The target is the DUF6504 domain-containing protein from Alicyclobacillus.

Target sequence: MGGEEMTKLVYRLIQVEAGGIGEPREFQDGEVSHQIQTVIDHWIEMGEWWNGEGNKQLWRVWTHQGGLFDLECSADARWFIYRVWD

Starting nanobody, numbered sequentially along the chain: QLQLVESGGGLVQAGGSMRLSCAASGSISGRSSGWHRQAPGKQRELVAAIANDITFYDDSVKGRFTISRDNTKNTVYLQMNSLKVEDTAVYYCARTRYSYYGGYTYWGQGTQVTVSS

The predicted pose of the binder on its target:
């Protein structure tokens, strides 16, 4: 069922405008601005504790443009695109 | 070069149904796909989207519209039921691509849907 082209792992640093509970509302990736239409999932993944990393917050979102992204916020509040359905 | 061609629009009475199709030219793998609409004097808005088995519907169409995809035909569908006059708009098929330098969206030319009372 076309597995390996359904998602892409990216791990690219981005700038995120977050709301009052930390939810992403908008993110910039290069010259492209993505407005978040809907957050459909939010979960925590364990970081690399042996390297001093805390847990990571993951947010699955639909953008206004119709893209589906998993965004990651590290324990130090930096944001990354983790996965994209391209 | 990717081209998207919408079809299936037209005139329909309120309460009726219509199915839109979006065929992509050229070879591409399954990707996130969506339907947007633009009513006169309004901004284009996302109506529905699908990526793999994950879907999105705008609140104004939930329960009435269904997006689906046939990857073997590289075609995305929008089944619209219980149509309202407020659904009148030009409907655009869109696909979002992601590249090393960021994402961008390919658009079709649109198909008119007119719902008469």
């Amino acid at each position: 069922m076309g597995g390996e082209e359904m998602t892409k792992l990216v791990y690219r640093l981005i700038q995120v405008e977050a709301g009052g509970i930390g939810e992403p509302r908008e993110f910039q990736d290069g010259e492209v601005s993505h407005q978040i239409q809907t957050v459909i999932d939010h979960w925590i993944e364990m970081g690399e504790w042996w390297n001093g990393e805390g847990n990571k917050q993951l947010w699955r979102v639909w953008t206004h443009q119709g893209g589906l992204f998993d965004l990651e916020c590290s324990a130090d509040a930096r944001w990354f695109i983790y996965r994209v359905w391209d | 070069q990717l081209q998207l061609v919408e079809s299936g629009g037209g005139l329909v009475q309120a309460g009726g149904s219509m199915r839109l199709s979006c065929a992509a030219s050229g070879s591409i793998s399954g990707r996130s796909s969506g339907w947007h609409r633009q009513a006169p004097g309004k901004q284009r808005e996302l109506v529905a989207a699908i990526a793999n088995d994950i879907t999105f519907y705008d609140d104004s169409v939930k329960g009435r519209f269904t997006i689906s995809r046939d990857n073997t035909k590289n075609t995305v569908y929008l089944q619209m039921n219980s149509l309202k006059v407020e659904d009148t708009a030009v409907y655009y098929c869109a696909r979002t691509r992601y590249s090393y330098y960021g994402g961008y969206t390919y658009w079709g030319q649109g198909t008119q849907v007119t719902v008469s009372s």

Every structure and binding outcome here comes from computation, and none is measured.

Q: Binder S32, in CDR1, only grazes target G66, G67, W85 and D86. Is the S32N variant predicted to bind more strongly than the starting design?

A: No, more weakly, and it cannot be placed confidently on the target, so contacts offer no explanation. The starting design remains the parent, meaning the best design so far, on which each trial is built.

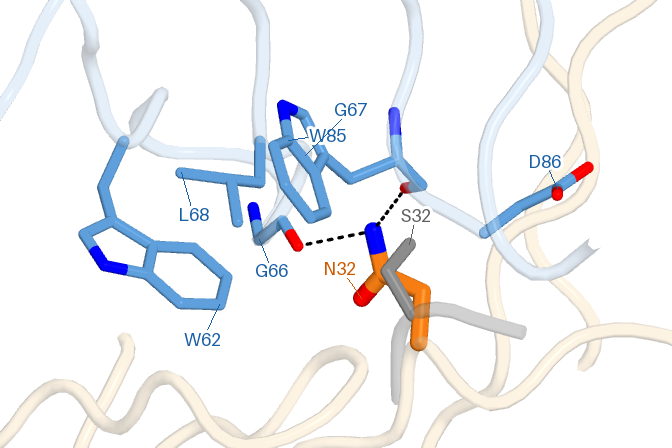
S32N near target G66, W85 and D86, with the old side chain gray, the new one orange and target residues blue. Throughout, dashed lines are the polar contacts of just the one model drawn; the text counts only contacts that most of the models share.

Q: At the same lightly touching serine, is the predicted effect of S32A on affinity positive, negative or null?

A: Negative, again without a reliable binding pose. The serine hydroxyl may be useful beside the target backbone.

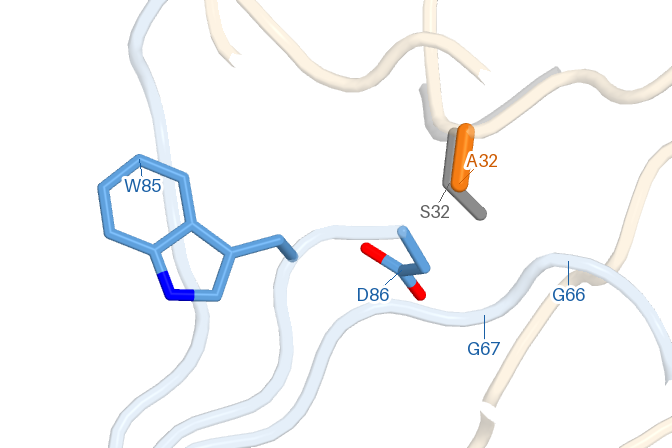
S32A beside target G66, G67, W85 and D86.

Q: Binder Y98, in CDR3, lies against target V10, F69, I81 and V84. Its side chain hydrogen-bonds to target R12 and D29, and its backbone to K8 and D86. Might Y98A be expected to bind more poorly?

A: Yes, far poorer binding is expected, and no dependable pose emerges. Alanine presumably cannot stand in for either the ring's packing or the hydroxyl's bonds.

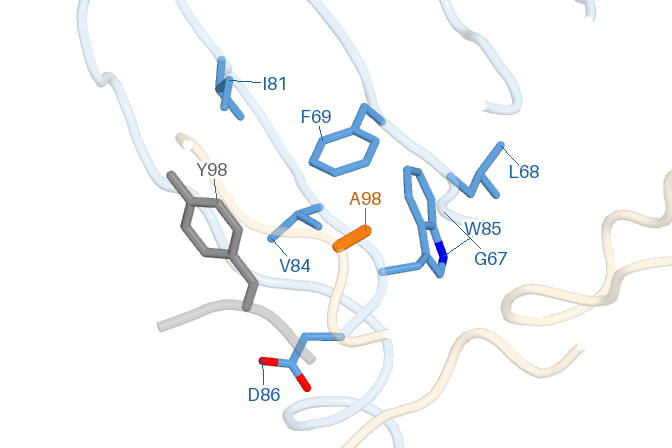
Y98A laid onto the parent's pose, with target F69, I81 and V84.

Q: Binder G103, in CDR3, just brushes target V32. Does G103L favour or disfavour predicted binding?

A: It favours it, and this variant becomes the parent. Leucine rests against target H34 and F69. Covering these rings probably outweighs the loss of a backbone hydrogen bond from binder S99 to target R12.

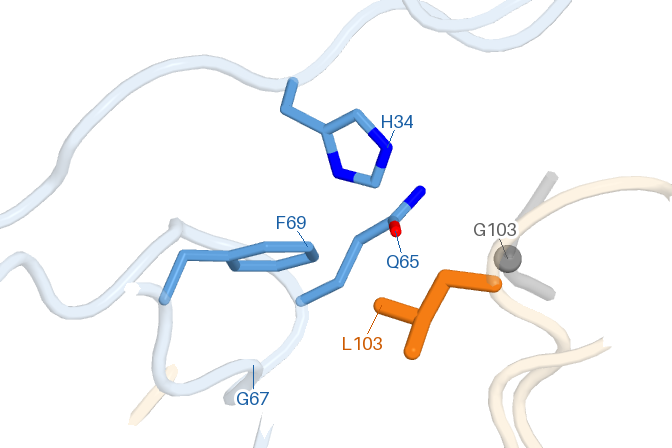
G103L with target H34, Q65, G67 and F69.

Q: Binder F56, in CDR2, sits against target Q37, T38 and W62. Is F56Y modelled as a stronger binder than the parent?

A: No, weaker. Tyrosine keeps those contacts and adds a hydrogen bond to target Q37, while packing against target W85 passes from binder A51 to N52. The longer side chain may nudge CDR2 into a poorer fit.

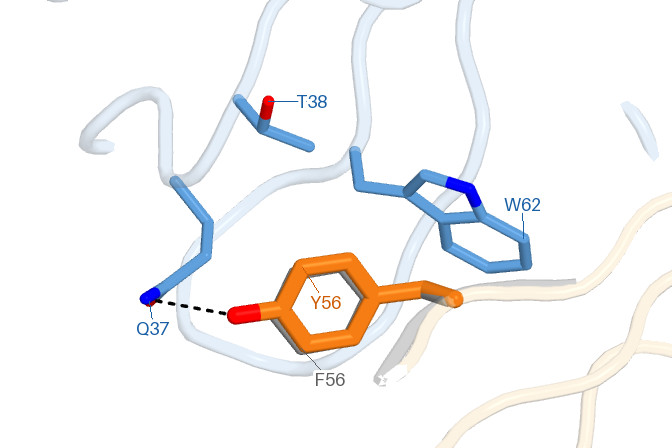
F56Y against target Q37, T38 and W62.

Q: In this parent, binder S32 hydrogen-bonds to the backbone of target G66. Is the computed effect of S32H on affinity positive, negative or null?

A: Strongly negative, with no trustworthy pose. An imidazole ring may be too bulky so close to the target backbone.

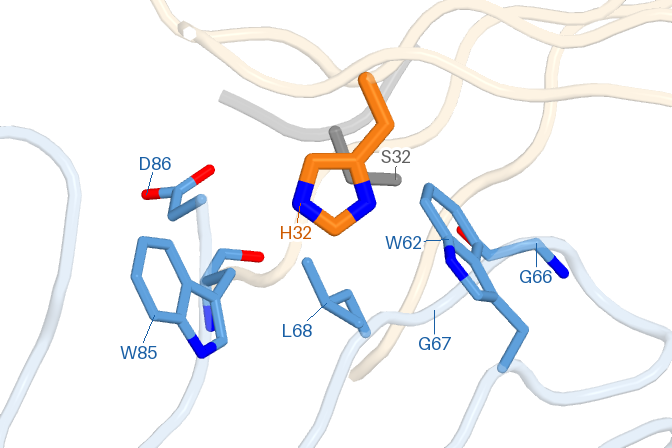
S32H near target W62, G66 and W85.

Q: Binder I50, in CDR2, makes only glancing contact with target W62. Might I50R be expected to bind more poorly?

A: Yes, poorer binding is expected. Arginine hardly engages target W62 either. Binder I54 trades target W62 for R60, and framework residues H36 and L46 lose packing on target Q65 and G66. These shifts may cost more than a new hydrogen bond from binder T105 to the target Q65 backbone returns.

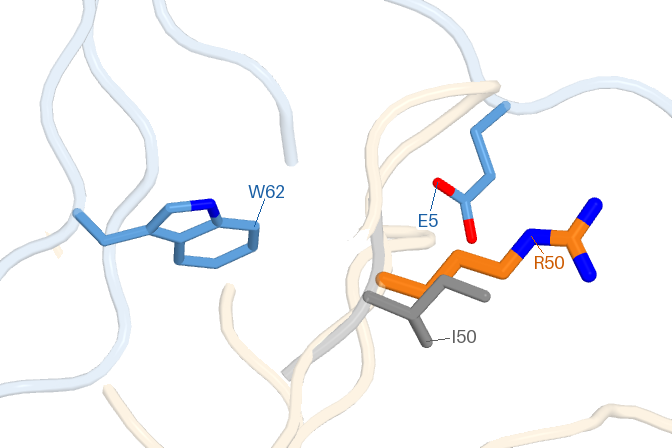
I50R with target E5 and W62.

Q: Binder Y98 still lies against target V10, F69, I81 and V84 and bonds to R12 and D29. With binder L103 present, does Y98A favour or disfavour predicted binding?

A: It disfavours it heavily, and the pose is uncertain. The leucine's packing apparently cannot make up for the missing tyrosine.

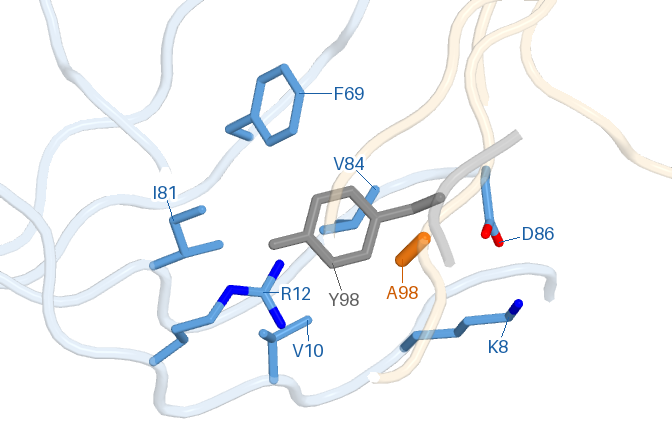
Y98A among target V10, R12, F69, I81 and V84.

Q: Binder R31, in CDR1, leans on target D86, while binder I54, in CDR2, covers target W62, L68 and W85. Is R31N/I54R predicted to bind more strongly than the parent?

A: No, far more weakly, with no reliable placement. Removing a positive charge beside an aspartate could hurt, as could pushing one into a hydrophobic patch. This trial cannot separate the two.

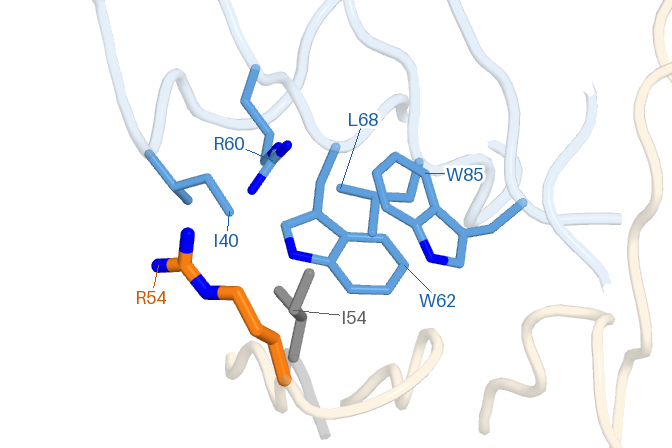
I54R laid onto the parent's pose, with target R60, W62, L68 and W85.

Q: In CDR2, binder N52 skims target E4 and W85, and binder D58 skims target Q37. Is the predicted effect of N52K/D58Q on affinity positive, negative or null?

A: Negative. Lysine settles against target W85, while glutamine stays marginal. Among several gains and losses elsewhere, binder A51 leaves target L68, and binder H36 and L46 lose packing on target Q65 and G66. The contacts single out neither replacement as the cause.

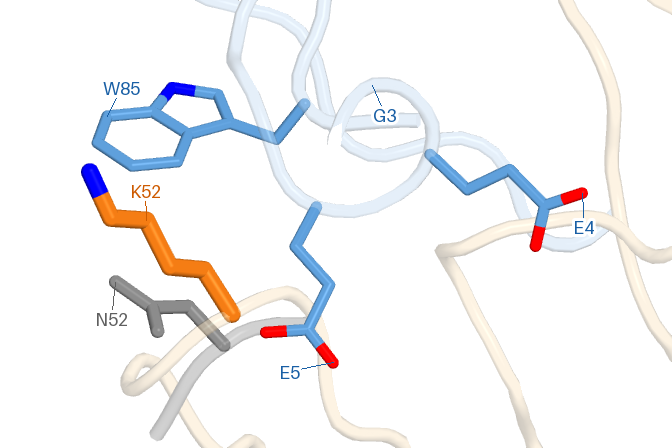
N52K near target E4, E5 and W85.

Q: Binder S32 holds the target G66 backbone by a hydrogen bond. Might S32Y be expected to bind more poorly?

A: Yes, much poorer binding is expected, and no pose is convincing. As with histidine, the likely trouble is too little room for a ring.

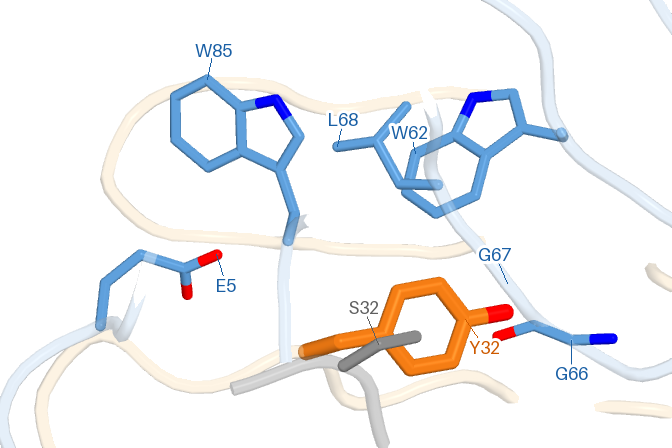
S32Y with target W62, G66, L68 and W85.

Q: Binder S33, in CDR1, has no consistent contact with the target. Does S33M favour or disfavour modelled binding?

A: It favours it, and the replacement is carried forward. Methionine makes no steady contact either, so the effect is probably indirect, perhaps through the shape of CDR1. Binder R31 gains a hydrogen bond to the target E5 backbone, and binder D58 one to target Q37. Binder S32 gives up its bond to target G66 and rests against D86.

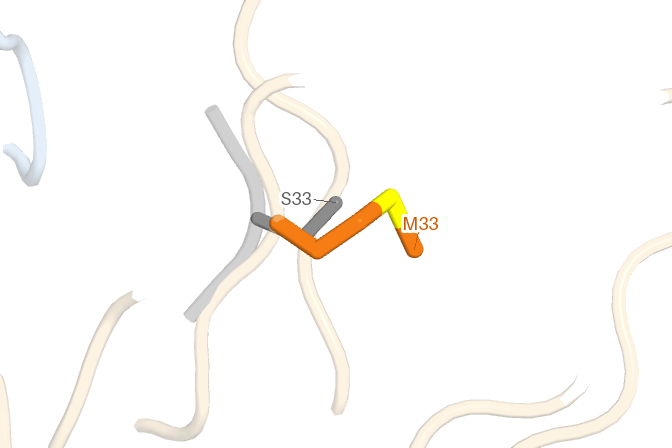
S33M, with no target residue close enough to be drawn.

Q: Binder Y98 now contacts target V10, F69 and V84 and retains its hydrogen bonds. Is Y98A predicted to bind more strongly than this M33 parent?

A: No, far more weakly. Alanine touches target F69 and forms a backbone-to-backbone bond with W85, but the V10 and V84 packing and the R12 and D29 bonds are gone, which likely explains the drop.

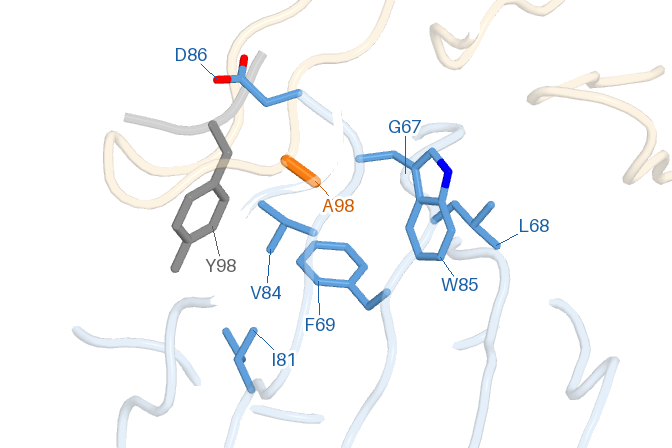
Y98A beside target F69, V84, W85 and D86.

Q: Binder S32 currently rests against target D86. With binder M33 next door, is the predicted effect of S32N on affinity positive, negative or null?

A: Positive, and the variant becomes the parent. Asparagine hydrogen-bonds to the backbones of target G66 and W85. The same replacement fares worse in the starting design, so binder M33, L103 or both may help position the amide to bridge them.

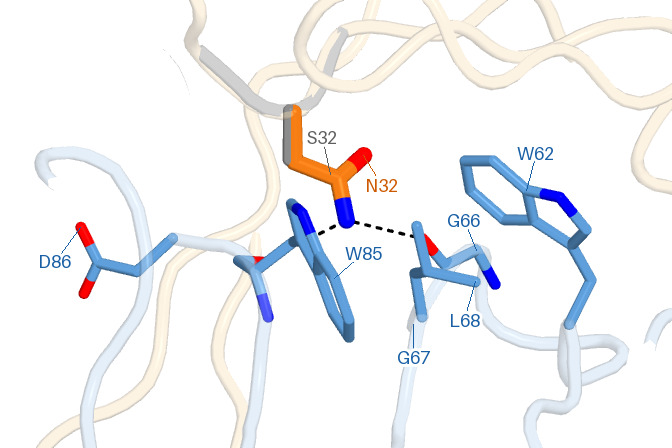
S32N with target W62, G66, W85 and D86.

Q: Binder R95, in CDR3, forms a salt bridge with target D86. Might R95F be expected to bind more poorly?

A: Yes, poorer binding is expected. Phenylalanine finds no lasting contact, and binder R31 also loses its salt bridge and hydrogen bond to target D86. This acidic end of the target seems to suit nearby positive charge.

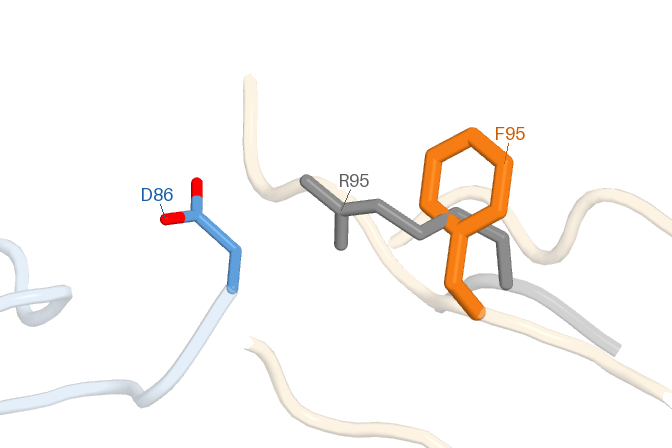
R95F near target D86.

Q: Binder F56 lies against target Q37, T38 and W62, while binder T96, in CDR3, lightly touches target Q65, G66, G67, W85 and D86. Does F56T/T96A favour or disfavour predicted binding?

A: It favours it, and both replacements are kept. T56 hydrogen-bonds to target Q37 and T38 while still meeting W62, and A96 makes little contact. Binder Y98 gains packing on target D86, although binder R95 and R97 lose their salt bridges to it. The new hydrogen bonds may help, but neither replacement is tested alone.

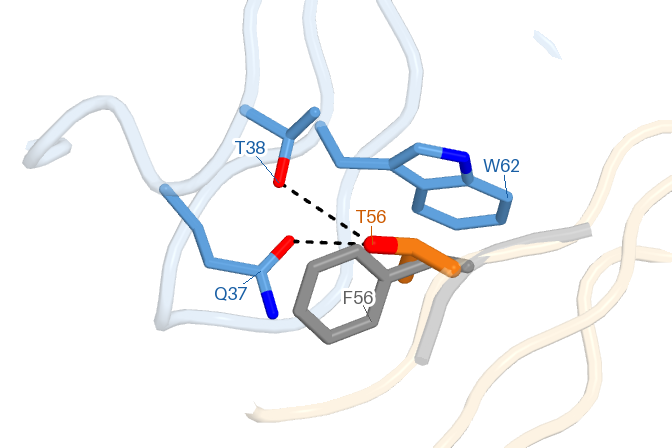
F56T against target Q37, T38 and W62.

The best design overall carries S32N/S33M/F56T/T96A/G103L. It has a confidently modelled interface and is predicted to bind far better than the start.

Its sequence: QLQLVESGGGLVQAGGSMRLSCAASGSISGRNMGWHRQAPGKQRELVAAIANDITTYDDSVKGRFTISRDNTKNTVYLQMNSLKVEDTAVYYCARARYSYYGLYTYWGQGTQVTVSS

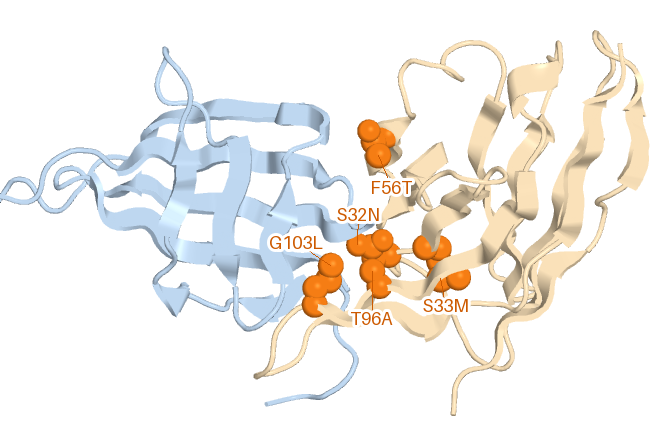
The whole final complex, with the target pale blue, the binder pale orange and side chains that differ from the start as orange spheres.

Against this target, the predictions favour keeping tyrosine at binder position 98, with its ring against target V10, F69 and V84 and its hydroxyl at R12 and D29. They favour hydrophobic cover for target W62, L68 and W85, supplied by binder A49, A51 and I54, and leucine over glycine at binder 103, beside target H34.

The favoured polar contacts come from compact side chains. Binder N32 bridges the target G66 and W85 backbones in a design that also has M33 and L103, and binder T56, introduced with A96, bonds to target Q37 and T38. Arginine at binder 31 engages the acidic target residues E4, E5 and D86. Arginine is also preferred to phenylalanine at binder 95, although its salt bridge is absent from the best design.

The predictions argue against alanine at binder 98, rings or alanine at 32, tyrosine at 56, and the CDR2 variants with added positive charge, of which only I50R is tested alone. They also favour judging each replacement in its context, since S32N hurts one parent and helps another.